Client: Here is the target, a TPM domain-containing protein: MRWQRLYRHLKPSRALARFDEKAMEKLESAIADAEAGHRGEVRVVVESRLPLRDAWRGLPVRERAVQWFSDLRMWDTEYNTGVLVYLLLAERRIELVADRGIAQAVPDAEWQAICARLIDDLGANRPVDGLGTAVQSLGQLLATHFPLGPGQSDSNELPNRPVLR

And the starting minibinder, 63 residues long: MEESEDIVRYYFERRGGKYVLEIDKKTGRAVLYRPNGEREPLSFSEAYRTMSDFLYFHEMMWR

The two are predicted to dock like this:
């Protein structure tokens, strides 16, 4: 129901308070470290709530994640190796969004392991530690499956700061 | 090829050809441009399904 969803977006999230400037700098550094040595890109979006109009209109969380994937131009990579970690705090939802090039090489179980750890940390109100660990794990995963070859440059560096909205 | 705050473009490649999925964020209307130059108008739901064909999703909730 639209009213029940709207109410979820009116209540403050306990986790939001954890994303201060120091936390954002820590995550930015973690993302930069995680992107080293491979062809993949990792971005993090933490959204406290949907725009109320979108919550009212029933926008699916997955569609919101696709909007973010597009807005951040994550599919614009040479080998389709972008990964988005999207958190919607108001609804306690995680969306991992990966290009098909990554999904074909990486078994579901590896994605599930990363998310299981992140869920534990989020449930314990340790979102920054959880995201840092998830980003590190994604970096290791990408380095294993999509390493840079000899002489390849890491020219796909984009701003690594997480989006907090 | 990137665009304004109201328009977003997804560029992807299949079978040696480039596709462009263009979405108007304000209206939700979308157009798919095929490598042969054909334009196919899509609703946002159709555009979402097109993106889902190229993306992997893992969705979870926490308590």

What is the site like?

Consultant: The target offers strand residues from Arg92 to Ala98, a helical face including Arg62, Val66 and Ser70, another including Trp111 and Ile119, and loops bearing Trp75 and Arg100. Every structure and effect here is a computed prediction, with no binding measured. Each design is compared with the parent, the best so far.

Client: Is L55A, in a binder loop, likely to strengthen binding?

Consultant: The starting binder has no reliable pose, so Leu55's partners are unknown. No, the change probably weakens binding. The alanine design is just as hard to place, leaving the cause open.

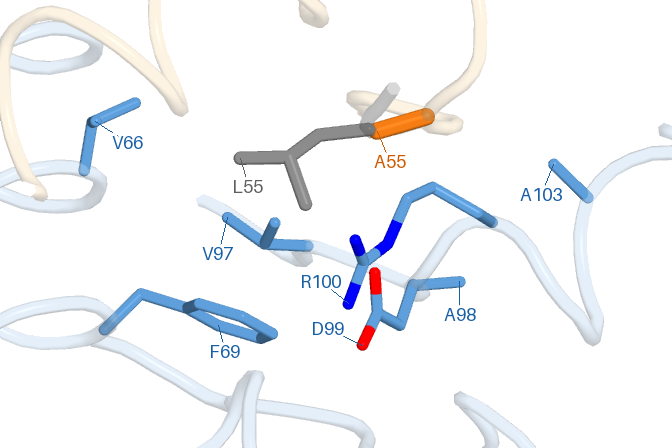
L55A near target Val66, Phe69 and Val97, with the old side chain gray, the new one orange and target residues blue. The close-ups each come from a single predicted structure, whose polar contacts are dashed; the discussion ignores those that don't recur across predictions.

Client: Before I order L55G, does it hurt binding?

Consultant: Yes, predicted binding suffers. Again the pose is uncertain, but both small replacements lose ground, suggesting that leucine's bulk is useful.

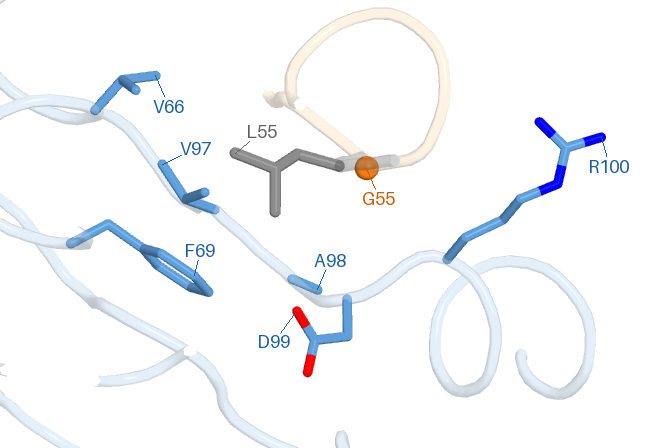
L55G beside target Val66, Phe69 and Asp99.

Client: Imagine only V8Q, in the binder's first strand. How would affinity compare?

Consultant: Predicted affinity is roughly unchanged. Neither version docks convincingly, so there are no contacts to interpret.

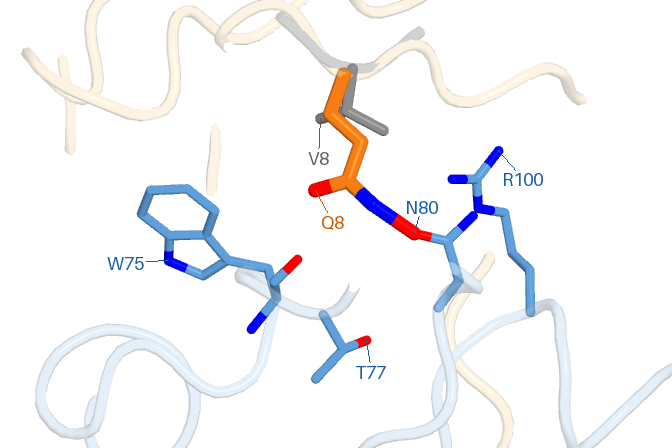
V8Q near target Trp75, Thr77 and Asn80, with the old binder overlaid on the new pose.

Client: True or false: Y56L in the binder's fifth strand, plus W62Y in the following loop, strengthens binding.

Consultant: False; expected binding is essentially unchanged. The pose is unresolved before and after, and the starting sequence remains the parent.

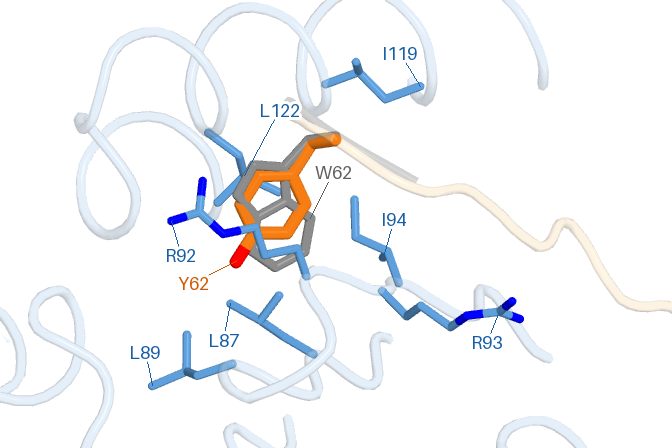
W62Y among target Leu89, Ile94 and Ile119.

Client: Are Y56Q and M60A, both in that fifth strand, likely to strengthen binding?

Consultant: Yes, likely, and this becomes the parent. A credible pose emerges, with the binder's strand paired against the target's. Binder Gln56 makes a backbone hydrogen bond with target Ala98 and rests on Ala103. Binder Ala60 pairs likewise with target Ile94 and packs against it and Ile119. Smaller side chains may let the backbones meet, though neither change can be credited alone.

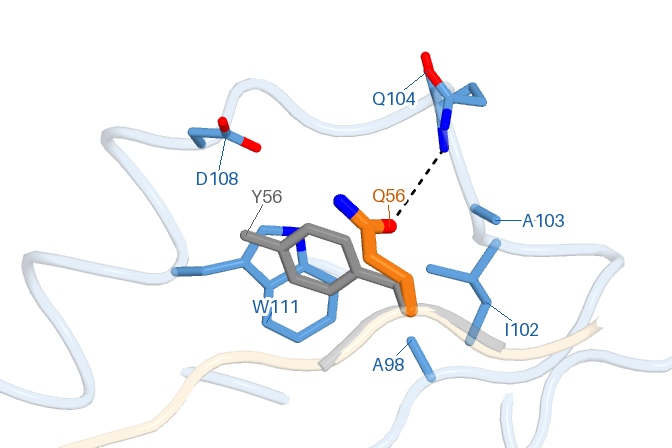
Y56Q near target Ala98, Ala103 and Trp111.

Client: Binder His58 pairs its backbone with target Leu96 and lies against Asp108 and Trp111. Would ordering H58V hurt binding?

Consultant: Yes, binding is predicted to suffer, and the pose becomes unreliable. Valine generally suits strands, but it probably cannot replace a polar ring beside an acid and a tryptophan.

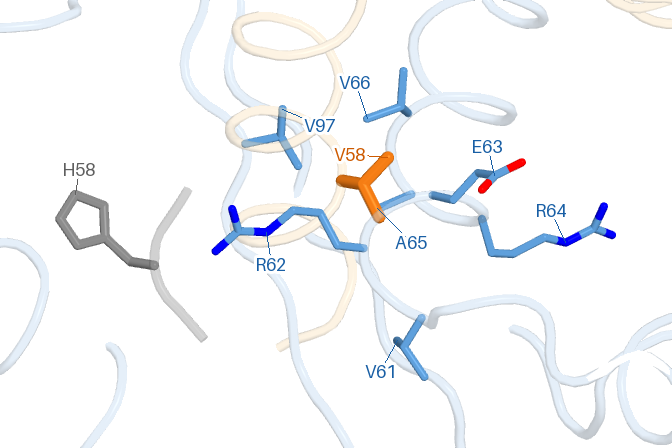
H58V overlaid on the earlier design's pose, with target Arg62, Val66 and Val97.

Client: Binder Val8 only grazes target Ser70 and Asp71, while binder Phe57 contacts target Arg62, Val66 and Val97. How would affinity compare with V8R and F57V?

Consultant: It is computed to be comparable, so the parent stays. Binder Arg8 lies on target Trp75 and hydrogen-bonds to Asn80 and the backbones of Trp75 and Thr77. Binder Val57 trades target Val66 for Glu95. The added hydrogen bonds bring no net benefit, and the two changes could be masking each other.

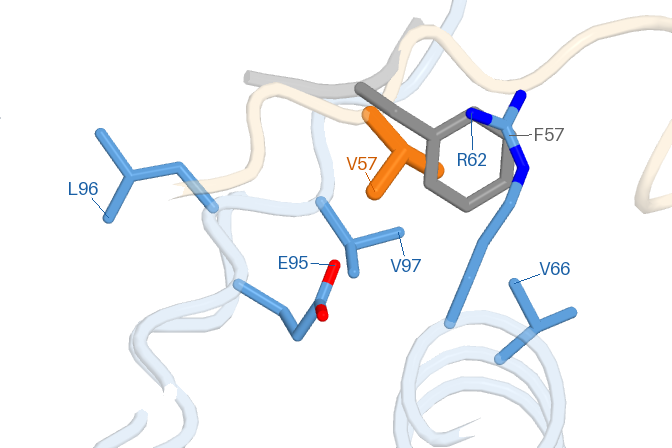
F57V with target Arg62, Val66, Glu95 and Val97.

Client: Binder Tyr11 rests on target Trp75. True or false: Y11E strengthens binding.

Consultant: True, modelled binding improves, and we keep it. Binder Glu11 hydrogen-bonds through its backbone to target Arg100, and binder Tyr48 gains target Gln67, while binder Ala60 loses target Ile119. An acid may suit the arginine's neighborhood, but no salt bridge appears, so the explanation is tentative.

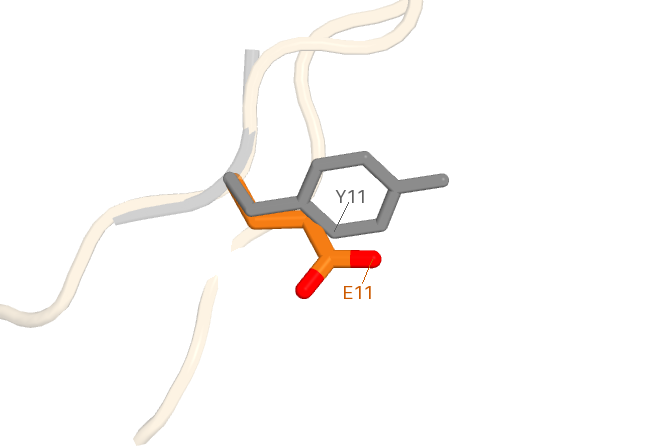
Y11E, with the old binder overlaid on the new pose and no target residue near enough to draw.

Client: Binder Tyr10 touches target Trp75 and Arg100, hydrogen-bonding to the latter. Is Y10F likely to strengthen binding?

Consultant: No, probably neutral, and the parent stands. Phe10 sits against target Ser70 and Trp75. Target Arg100 exchanges its bonds to binder residues 10 and 11 for the backbone of residues 53 to 55, which may offset the missing hydroxyl.

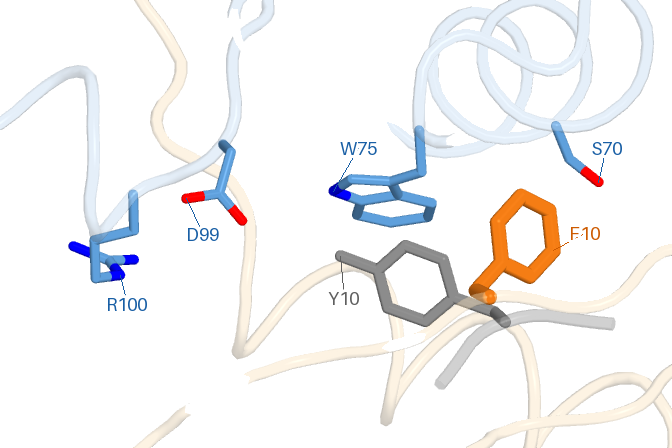
Y10F with target Ser70, Trp75 and Arg100.

Client: Binder His58 still meets target Leu96, Asp108 and Trp111. Before I order H58V on this parent, does it hurt?

Consultant: Yes, predicted binding suffers badly, and no dependable pose remains. Losses on two parents suggest that the histidine helps anchor the strand pairing.

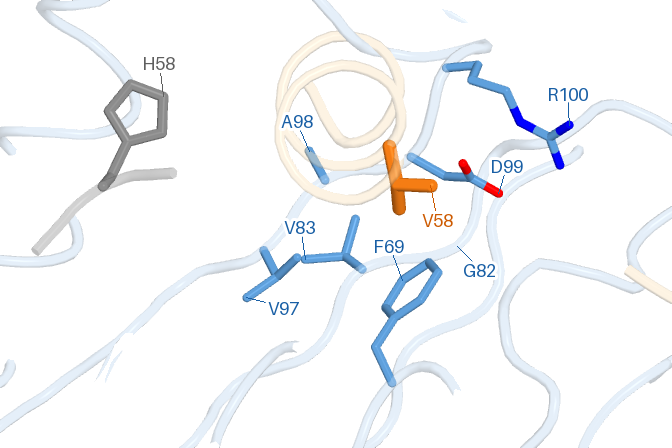
H58V overlaid on the earlier design's pose, with target Phe69, Val97 and Asp99.

Client: Binder Glu5 bonds through its backbone to target Arg73, and binder Leu55 nestles against target Val66, Phe69, Val97 and Asp99. Imagine E5I with L55D. How would affinity compare?

Consultant: Predicted affinity is far lower, and the binder no longer docks reliably. Aspartate would put a charge on a greasy patch beside another acid. That fits the earlier losses on removing this leucine, although E5I may contribute too.

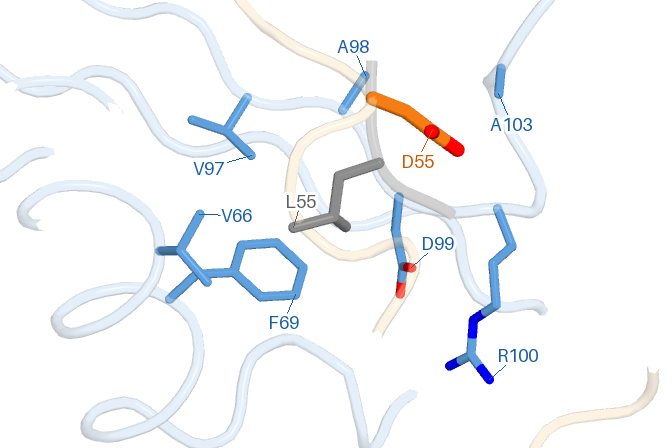
L55D overlaid on the earlier design's pose, near target Val66, Phe69, Val97 and Asp99.

Client: Tyr48, on the binder's helix, leans on target Val66 and Gln67. True or false: Y48H strengthens binding.

Consultant: False; modelled binding gets weaker. His48 keeps both partners and hydrogen-bonds to target Ser70. Binder Lys25 gains a salt bridge with target Asp76, while binder Glu11 loses target Arg100. Perhaps the larger, less polar tyrosine covers this helical face better; the added polar contacts do not compensate.

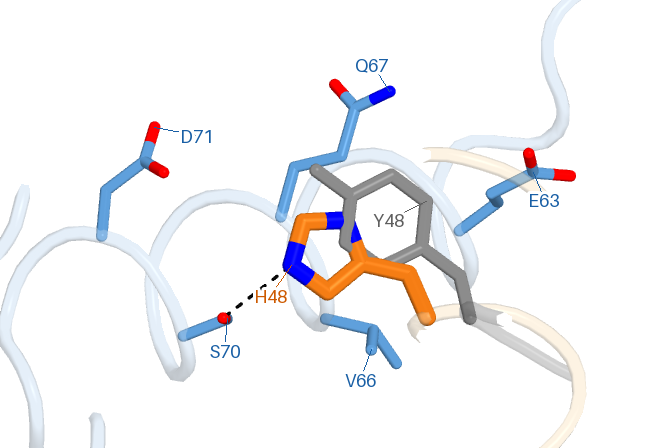
Y48H against target Val66, Gln67 and Ser70.

Client: Binder Ser52, in the same helix, just brushes target Val66. Is S52A likely to strengthen binding?

Consultant: Yes, likely, and it joins the parent. Ala52 is still in marginal contact, though binder Ala60 regains target Ile119. Alanine favors helices more than serine does, so the benefit may come from steadying the binder.

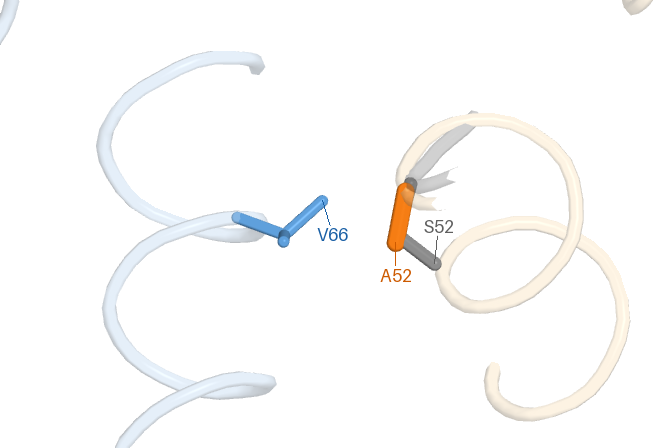
S52A next to target Val66.

Client: Binder Tyr10 now lies on target Trp75 and Arg100 and hydrogen-bonds to Asp99 and Arg100. If I order Y10F here, does binding suffer?

Consultant: No, it is actually predicted to help, so it carries forward. Phe10 keeps only target Trp75, but binder Phe54 pairs its backbone with target Arg100, and binder Leu55 trades target Asp99 for Trp75. The hydroxyl seems dispensable. The contacts do not clearly explain why this change was neutral before S52A.

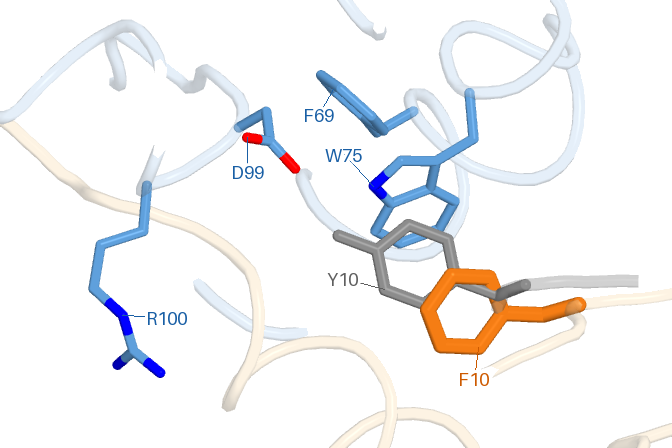
Y10F with target Trp75, Asp99 and Arg100.

Client: Binder Phe57 still contacts target Arg62, Val66 and Val97. How would affinity compare with F57V alone?

Consultant: Expected affinity is higher, making this the parent. Val57 keeps target Arg62 and Val97. Binder Val8 regains target Trp75, and binder Phe10 and Glu11 recover target Arg100, which binder Phe54 releases. A compact, strand-favoring residue may seat the binder better. The earlier neutral result involved both V8R and a different parent, so we cannot blame the arginine for it.

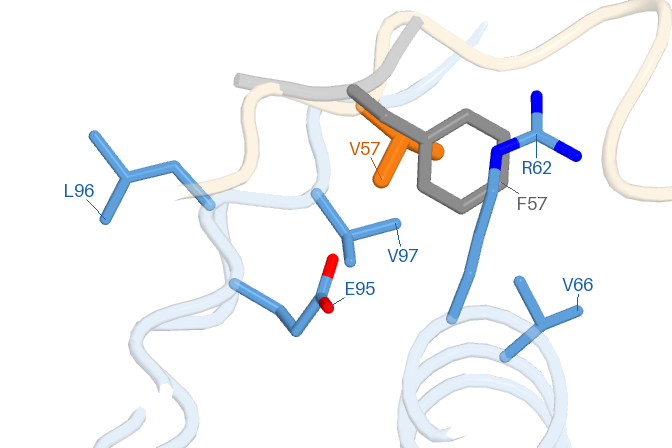
F57V beside target Arg62, Val66 and Val97.

Client: Binder Glu2, in a loop, has no lasting target contact. True or false: E2R strengthens binding.

Consultant: False; predicted binding is essentially unchanged, and the parent stays. Arg2 finds no steady partner either, which probably explains why reversing the charge matters little. A salt bridge appears between binder Arg49 and target Glu63, without evident benefit.

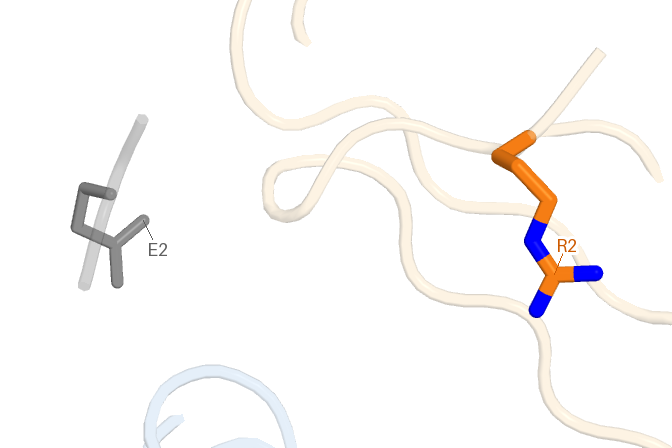
E2R, with the old binder overlaid on the new pose and no target residue within drawing range.

Client: Which design is best overall?

Consultant: The one carrying Y10F, Y11E, S52A, Y56Q, F57V and M60A. It has a confident modelled interface and is predicted to bind far better than the start. Its sequence is: MEESEDIVRFEFERRGGKYVLEIDKKTGRAVLYRPNGEREPLSFSEAYRTMADFLQVHEAMWR

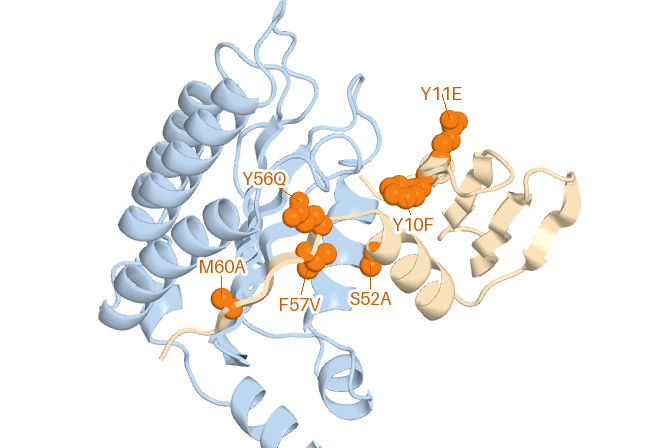
The whole final complex, with the target pale blue, the binder pale orange and side chains that differ from the start as orange spheres.

Client: So what does this target want from a binder?

Consultant: The predictions favor a binder strand whose residues 56, 58, 60 and 62 pair with the target backbone at Ala98, Leu96, Ile94 and Arg92. Binder Gln56 and His58 supply polar side chains beside target Asp108 and Trp111, and compact Val57 lies on target Val97. Small binder Ala60 and large Trp62 cover the hydrophobic area around target Ile94 and Ile119, though the changes at 56, 60 and 62 come only in pairs.

Beside that strand, the predictions favor binder Leu55 on target Val66, Phe69 and Val97, with Tyr48 covering the target's helix and Ala52 in the binder's own. Binder Phe10 supplies a ring against target Trp75, and Glu11 is preferred to tyrosine near target Arg100.

They argue against a small or acidic residue at binder position 55, valine at 58 and histidine at 48. Extra hydrogen bonds or salt bridges do not by themselves ensure better predicted binding.